We begin with an antibody Fv that sits against the helices of its target, an AMED_5909 family protein from Allokutzneria. Every structure here is computed, and every effect on binding is a model's judgment of the interface, with nothing measured.

Here is the target: MRVTTWSQAMGVRTLRDAHEAVRQLRPAPDAPLRDWRDFHERSAAVYTQVADVDRGHHHEALYWVNRDTERAHDFAQLIDRAIRGPR

And here is the starting design: VH: EVKLEESGGGLVQPGGSMKLSCVASGFEISNRFMNWVRQSPEKGLEWVAEIMRKYPGSGTHYAESVKGRFTISRDDSKSSVYLQMNNLRPEDTGIYYCTRQHHGQIKYWGQGTLVTVSA VL: DIVLTQSPASLAVSLGQRATISCRASESTDDDAGAELNWFQQKPGQPPKLLIYSTSMLASGVPARFSGSGSGTDFSLNIHPMEEDDIAMYFCQQHFQPPQTFGGGTKLEIK

Backbone model:
Amino acid sequence: MRVTTWSQAMGVRTLRDAHEAVRQLRPAPDAPLRDWRDFHERSAAVYTQVADVDRGHHHEALYWVNRDTERAHDFAQLIDRAIRGPR
Amino acid sequence: EVKLEESGGGLVQPGGSMKLSCVASGFEISNRFMNWVRQSPEKGLEWVAEIMRKYPGSGTHYAESVKGRFTISRDDSKSSVYLQMNNLRPEDTGIYYCTRQHHGQIKYWGQGTLVTVSA
Amino acid sequence: DIVLTQSPASLAVSLGQRATISCRASESTDDDAGAELNWFQQKPGQPPKLLIYSTSMLASGVPARFSGSGSGTDFSLNIHPMEEDDIAMYFCQQHFQPPQTFGGGTKLEIK
Repeated sequence: MRVTTWSQAMGVRTLRDAHEAVRQLRPAPDAPLRDWRDFHERSAAVYTQVADVDRGHHHEALYWVNRDTERAHDFAQLIDRAIRGPR
Repeated sequence: EVKLEESGGGLVQPGGSMKLSCVASGFEISNRFMNWVRQSPEKGLEWVAEIMRKYPGSGTHYAESVKGRFTISRDDSKSSVYLQMNNLRPEDTGIYYCTRQHHGQIKYWGQGTLVTVSA
Repeated sequence: DIVLTQSPASLAVSLGQRATISCRASESTDDDAGAELNWFQQKPGQPPKLLIYSTSMLASGVPARFSGSGSGTDFSLNIHPMEEDDIAMYFCQQHFQPPQTFGGGTKLEIK
């Protein structure tokens, strides 16, 4: 399955397709911190949607929601430190 | 500064029980997944247990080798994570580290606490 | 579970030369981007210390002579030039697929 937009990713209906879609939209390792935060926020939305429609993988999808929201929060903190500088 | 400090290790006989503690400072653990990882000369580094942050879908996960015997728990108000270990076996011997992962730059490890399971 | 196989188990390198440590994953976990494949250094009596995260990103405070690369199932840690301070155990670790798993370690020594 080829996915090039988050709109396409939000249309997936299984945990397996969510993993593949999210993987295809992953930024490069050296991408700006904002891109990484946005990636994890949008990835969390994809898994939230999948948790509702892929009944057999509900709890597993919620694991990924929880993990992605933690990571989005971590990147948000890194962005805040970069704007304010070390203190 | 983020700091993790484990305690509670020691010598115990096979079949015995032990509770490890980990106290965090420099961050609030309430929004973090927390883990126990152990290390032995024979098996190297081995993940043991994970407790997810308090959030929809929260839960705990265990390595197959410890499932049913170990229980990870947290007390966010005390910035603490615990590992209750029951029915201990010689192969559980090792240094137990409390860990936290911060994606992007830093994975924090405590200094470890030694658990020796021996007759 | 993803099994990480490190090679060699032990490596001796002359000062100033290049040390290369391999880590092979039992399953491919990405095609092009950095995975959550991390490298740790451990000196005797100390906990592991993060060197490299996301395959190739240098952790804070780590000297530039350390570098990481790889994709798919094959990853490597490079140290050049080798210094005496680099005598340690080195471990790879993955967390792109639960549960997190570690390589068996590589002992690095001065030749």

HC and LC mark the binder's heavy and light chains, and residues without either label belong to the target. Numbering runs sequentially along each chain.

The heavy chain follows the helical stretch from Tyr63 to Leu78. HC Phe33 lies against Tyr63, Asn66, Arg67 and Glu70, HC Arg32 forms a salt bridge with Asp74, and CDR-H3 reaches Phe75 and Leu78. In the light chain, LC Glu36 pairs with Arg67 and Arg71, and LC Asp31 with Arg23. Each step starts from the best design so far, which we'll call the parent sequence.

Step one makes two changes in CDR-L1, LC Asp32 to Pro and LC Ala33 to Tyr. The aspartate has no consistent partner, and the alanine only grazes Arg26, Pro27 and Pro29. The computed verdict is improved binding, so both enter the parent sequence. The proline rests against His19, Val22 and Trp64. The tyrosine settles among Phe39, His40, Trp64, Arg67, Asp68 and Arg71, hydrogen bonding to both the side chain and backbone of Asp68. A ring with a hydroxyl seems well suited to this partly aromatic, partly polar pocket, though we can't divide the credit between the changes.

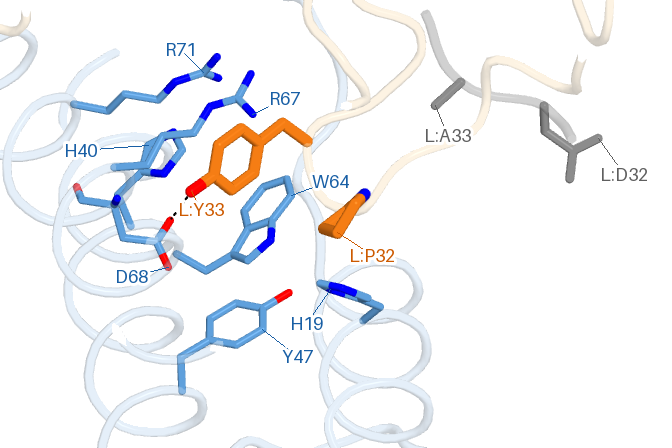
LC Asp32 to Pro and LC Ala33 to Tyr, with the old binder overlaid on the new pose, old side chains gray, new ones orange, and target residues including His19, Trp64 and Asp68 blue. Here and below, any dashes link polar atoms that lie close in one sampled model; a bond that most other predictions lack is treated as absent in the text.

Step two changes HC Arg53 to Leu in CDR-H2. The arginine hydrogen bonds to Asn66 and Thr69 and leans on Thr69 and Glu70. In the prediction, this appears beneficial to binding, and we keep it. Leucine gives up the hydrogen bonds but still covers Thr69 and Glu70, while HC Arg32 gains contact with Glu70. Perhaps this patch favors a compact nonpolar side chain, which has less freedom to lose on binding than a long arginine.

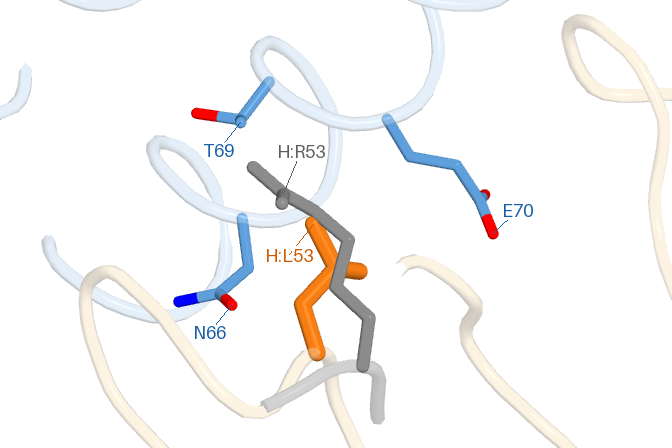
HC Arg53 to Leu, beside Asn66, Thr69 and Glu70.

Step three takes us to CDR-H3 with HC Gln101 to Thr. The glutamine only brushes Glu70. With threonine in place, the binder is expected to hold the target about equally well, so the parent sequence stands. Threonine brushes Glu70 too, so we have probably traded one marginal contact for another.

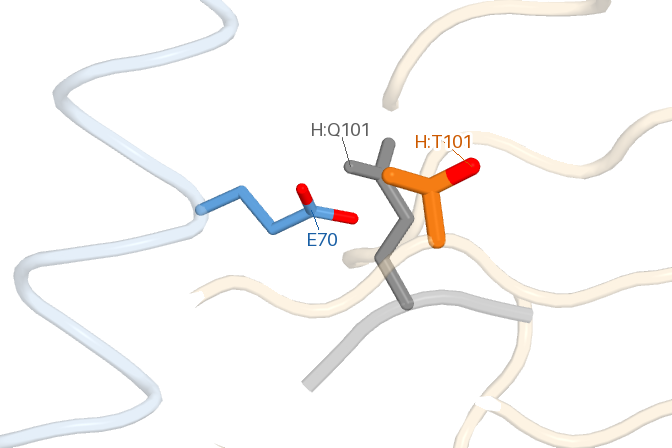
HC Gln101 to Thr, with Glu70.

Step four changes LC Gly34 to Arg, at a CDR-L1 position just within reach of Arg26. Introducing the arginine lowers predicted affinity, and we keep the glycine. The new positive charge sits close to that of Arg26, and LC Asp30 loses the salt bridge and backbone hydrogen bond to Arg23 that it picked up in step one. Repulsion is a likely cause, and the loop may also miss glycine's flexibility.

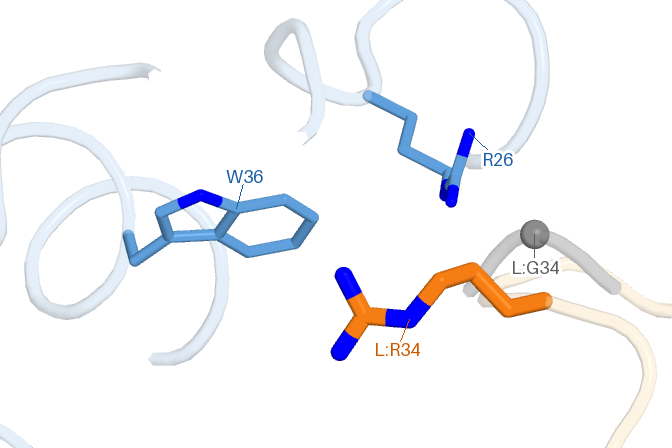
LC Gly34 to Arg, with Arg26 and Trp36.

Step five is HC Gly104 to Phe in CDR-H3, where the glycine makes faint contact with Arg71. The computed binding call is essentially no change, and the parent sequence stays. The ring does reach Asp74, Phe75 and Leu78, but HC His102 lets go of Leu78 and HC His103 loses its backbone hydrogen bond to Asp74. The new contacts may simply replace what the neighbors were providing.

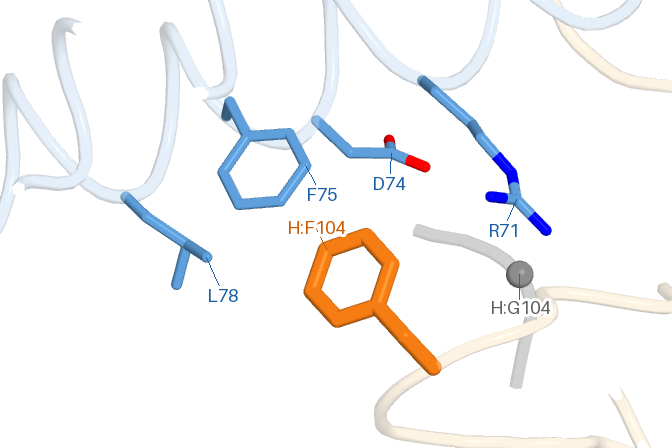
HC Gly104 to Phe, with Arg71, Asp74, Phe75 and Leu78.

Step six pairs HC Pro56 to Leu in CDR-H2 with HC His102 to Leu in CDR-H3. The proline rests on Val65 and Asn66, the histidine on Asp74 and Leu78. This variant shows a large loss of predicted affinity, and we take neither change. The model can't place the binder reliably, so there are no contacts to explain the loss or tell us which change is responsible.

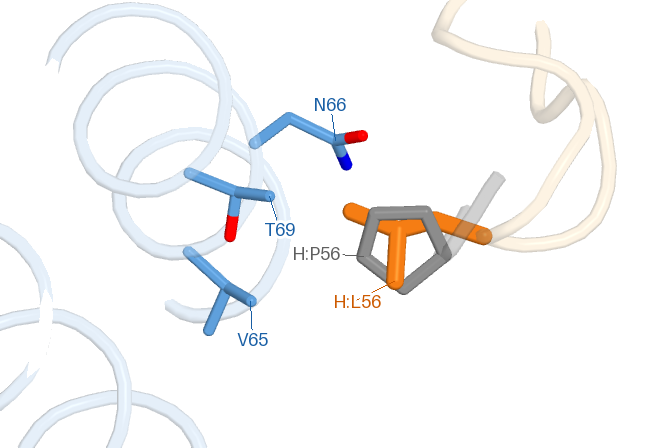
HC Pro56 to Leu, with Val65, Asn66 and Thr69.

Step seven combines HC Gly104 to Leu with LC Tyr33 to Ala. The glycine skims Arg71, while the tyrosine fills its pocket and bonds to Asp68. The model's verdict is reduced binding, so the parent sequence holds. Leucine finds Phe75, but alanine scarcely reaches the pocket walls and has no hydroxyl to offer Asp68. Since a bulky residue at HC position 104 was tolerated in step five, the missing tyrosine is the likelier cause, though it isn't tested alone.

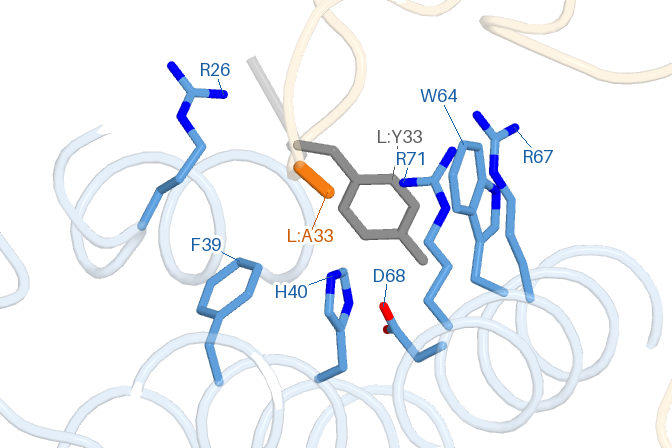
LC Tyr33 to Ala, with target residues including Phe39, His40, Trp64 and Asp68.

Step eight changes LC Asp31 to Ser in CDR-L1. This aspartate lost its salt bridge to Arg23 in step one and now makes a backbone hydrogen bond to Arg26. The change appears strongly beneficial to predicted binding, and it joins the parent sequence. Serine keeps that same bond, and the gains turn up in the other chain: HC Arg100 forms a salt bridge with Asp74, and HC Gln101 lies against Glu70 and hydrogen bonds to it. Local contacts don't explain so large an effect. Possibly a smaller, neutral residue lets the whole Fv seat itself better.

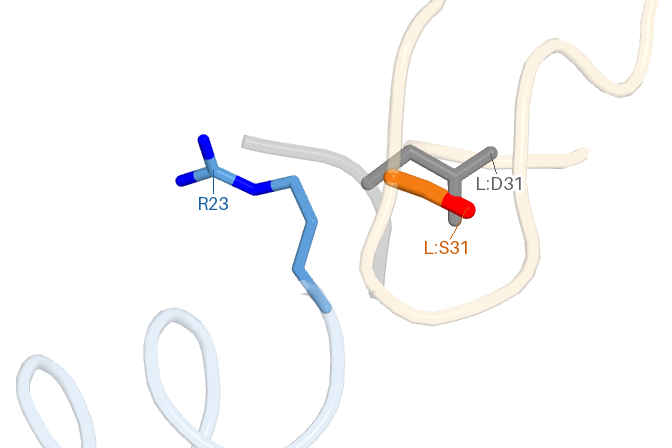
LC Asp31 to Ser, with Arg23.

Step nine changes HC Leu53 to Phe, where the leucine now touches Asn66, Thr69 and Glu70. With phenylalanine in place, the binder is predicted to bind far worse, so leucine stays. The ring meets the same residues, and there is even a backbone hydrogen bond to Asn66. But the binder shifts, separating HC Pro56 from Asn66, HC His61 from Tyr63 and HC Arg100 from Asp74. The rigid ring probably can't fit without displacing the rest of the interface.

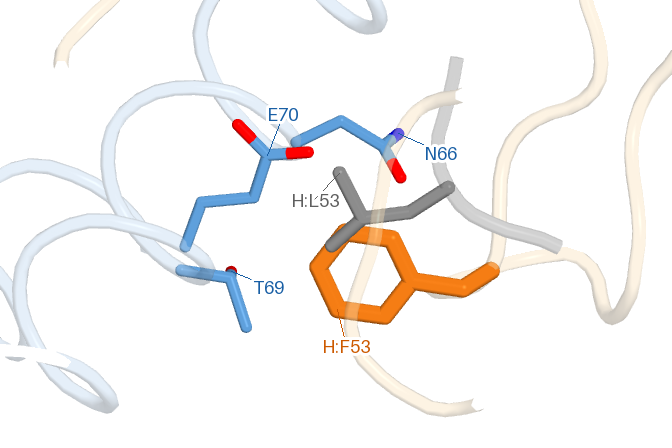
HC Leu53 to Phe, beside Asn66, Thr69 and Glu70.

Step ten combines HC Leu53 to Phe with HC Tyr55 to Phe, both in CDR-H2. The leucine covers Asn66, Thr69 and Glu70, and the tyrosine just grazes Asn66. Introducing the pair sharply lowers computed affinity, and we leave it behind. No dependable pose emerges, so contacts can't tell us why, though the result agrees with a poor fit for phenylalanine at HC position 53.

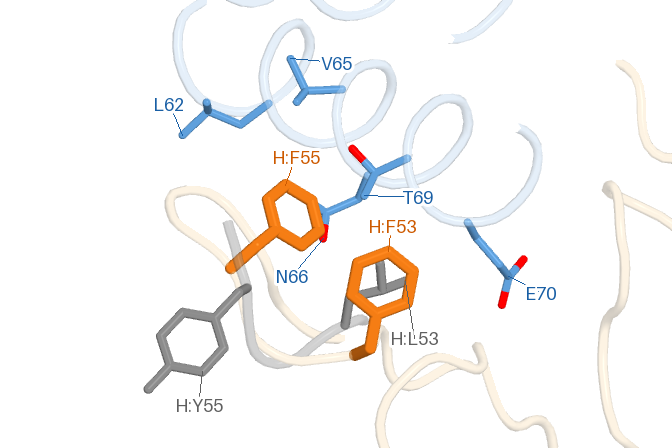
HC Leu53 to Phe and HC Tyr55 to Phe, overlaid on the earlier design's pose, with Leu62, Val65, Asn66, Thr69 and Glu70.

Step eleven changes LC Pro32 to Val and LC Tyr33 to Trp. The proline sits against His19, Val22 and Trp64, with a backbone hydrogen bond to Arg26, and the tyrosine occupies the pocket at Asp68. The modelled binding call is a large loss, and the parent sequence stands. Valine keeps Val22 and the Arg26 bond but trades His19 and Trp64 for Arg23. Tryptophan meets Trp36, His40 and Arg71 and makes no bonds to Asp68. The binder also moves, losing the bonds from HC Arg100 to Asp74 and HC Gln101 to Glu70. Tryptophan may be too large, or the loop may need proline's stiffness, or both.

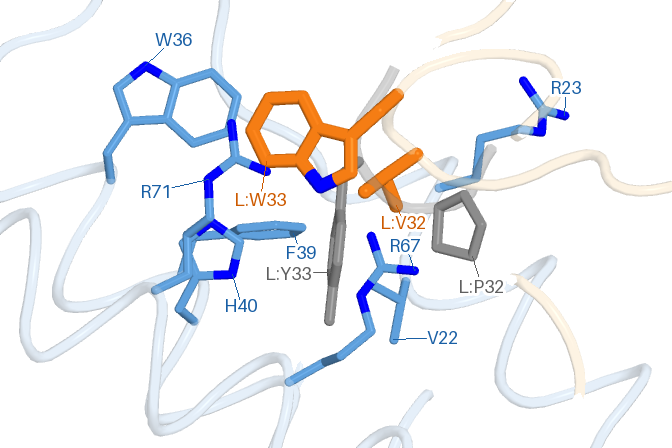
LC Pro32 to Val and LC Tyr33 to Trp, with target residues including Val22, Arg23, Trp36, His40 and Arg71.

Step twelve makes HC Pro56 to Leu on its own, with the proline now resting on Asn66. The variant loses predicted affinity, so we keep proline. Leucine reaches both Asn66 and Thr69, yet HC Met52 comes off Tyr63, and Glu70 loses its packing against HC Arg32 and its backbone hydrogen bond with HC Phe33. Proline restricts the backbone, and it may hold CDR-H2 in a shape that supports those contacts. This change could account for part of step six, although the parent sequence was different there.

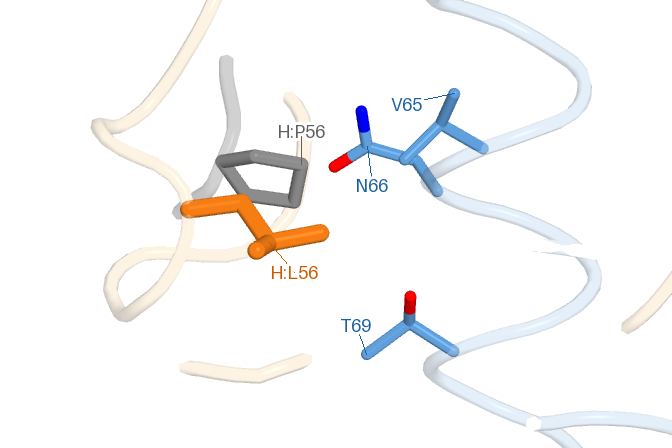
HC Pro56 to Leu, beside Val65, Asn66 and Thr69.

Step thirteen makes HC Gly104 to Glu and LC Gly34 to Pro. These glycines lightly touch Arg71 and Arg26, respectively. The predicted verdict is reduced binding, and both glycines stay. Glutamate only skims Pha75 and proline only skims Arg26. The light chain gains some contact with Trp64 and Arg67, but the bonds from HC Arg100 to Asp74 and HC Gln101 to Glu70 disappear. An added acid may be unwelcome near Asp74, or proline may constrain a spot that needs glycine's freedom, and we can't separate the two.

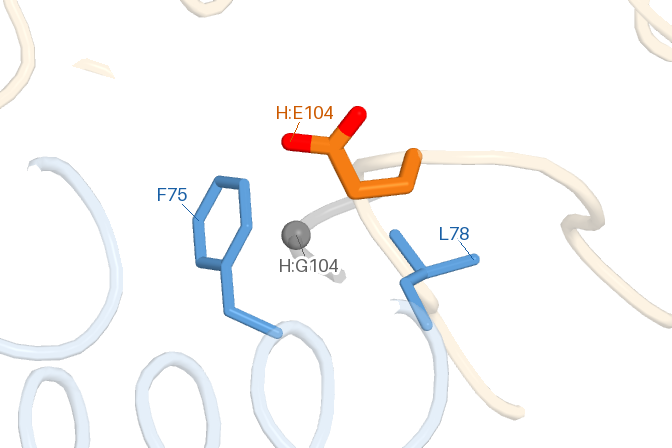
HC Gly104 to Glu, with the old binder overlaid on the new pose, near Phe75 and Leu78.

Step fourteen joins HC Pro56 to Leu with LC Tyr33 to Ser. The proline contacts Asn66, and the tyrosine lies in its pocket, bonded to Asp68. The pair appears highly detrimental to computed binding, and we keep neither. Leucine again reaches Asn66 and Thr69, while serine makes only glancing contacts. Serine has a hydroxyl, but is presumably too short to deliver it to Asp68. The drop is greater than with the leucine alone, which points to a real contribution from the tyrosine.

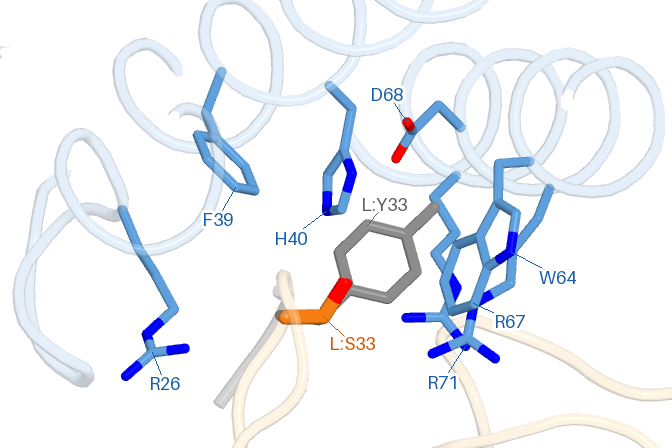
LC Tyr33 to Ser, with target residues including Phe39, His40, Trp64 and Asp68.

Step fifteen changes LC His95 to Asn in CDR-L3, where the histidine has a backbone hydrogen bond to Arg67. With asparagine in place, the binder is expected to bind about the same, so histidine stays. Asparagine keeps that bond and adds another to Arg67, but HC Gln101 loses its hold on Glu70. The gain and the loss may cancel.

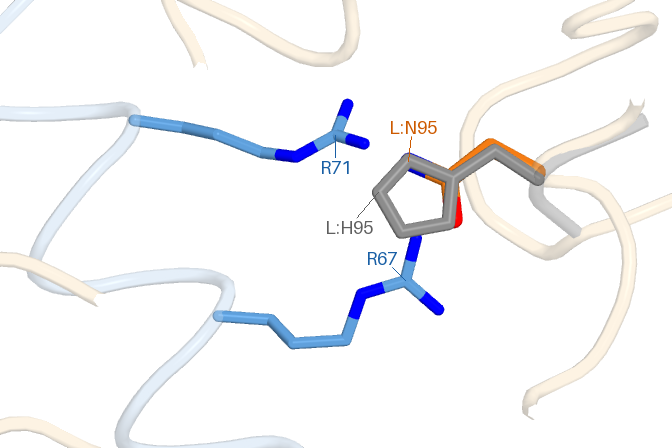
LC His95 to Asn, with Arg67 and Arg71.

The best design, then, is the parent sequence from step eight, carrying HC Arg53 to Leu, LC Asp31 to Ser, LC Asp32 to Pro and LC Ala33 to Tyr. It is predicted to bind far better than the start, and its interface is modelled with confidence.

Here is its sequence: VH: EVKLEESGGGLVQPGGSMKLSCVASGFEISNRFMNWVRQSPEKGLEWVAEIMLKYPGSGTHYAESVKGRFTISRDDSKSSVYLQMNNLRPEDTGIYYCTRQHHGQIKYWGQGTLVTVSA VL: DIVLTQSPASLAVSLGQRATISCRASESTDSPYGAELNWFQQKPGQPPKLLIYSTSMLASGVPARFSGSGSGTDFSLNIHPMEEDDIAMYFCQQHFQPPQTFGGGTKLEIK

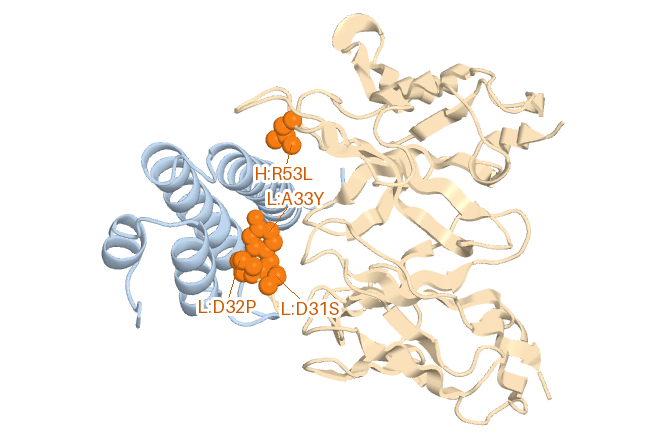
The whole final complex, with the target pale blue, the binder pale orange, and side chains that differ from the start as orange spheres.

So what does this target want? In CDR-L1, the predictions favor a tyrosine at LC position 33 that fills the pocket by Phe39, His40 and Trp64 and bonds to Asp68. They favor proline beside it at LC position 32, and a small, neutral serine at LC position 31. In CDR-H2, they favor a medium-sized leucine at HC position 53 and proline at HC position 56. Around these, the best model keeps the aromatic HC Phe33 against the helix and matches charge with charge, setting LC Asp30 against Arg26, LC Glu36 against Arg67 and Arg71, and HC Arg32 and HC Arg100 against Asp74.

The predictions argue against shrinking LC Tyr33, putting phenylalanine at HC position 53, or bringing a positive charge close to Arg26, and tryptophan at LC position 33 fares poorly, at least with valine beside it. Above all, they favor side chains that fit while leaving the heavy chain's hold on Glu70 and Asp74 intact.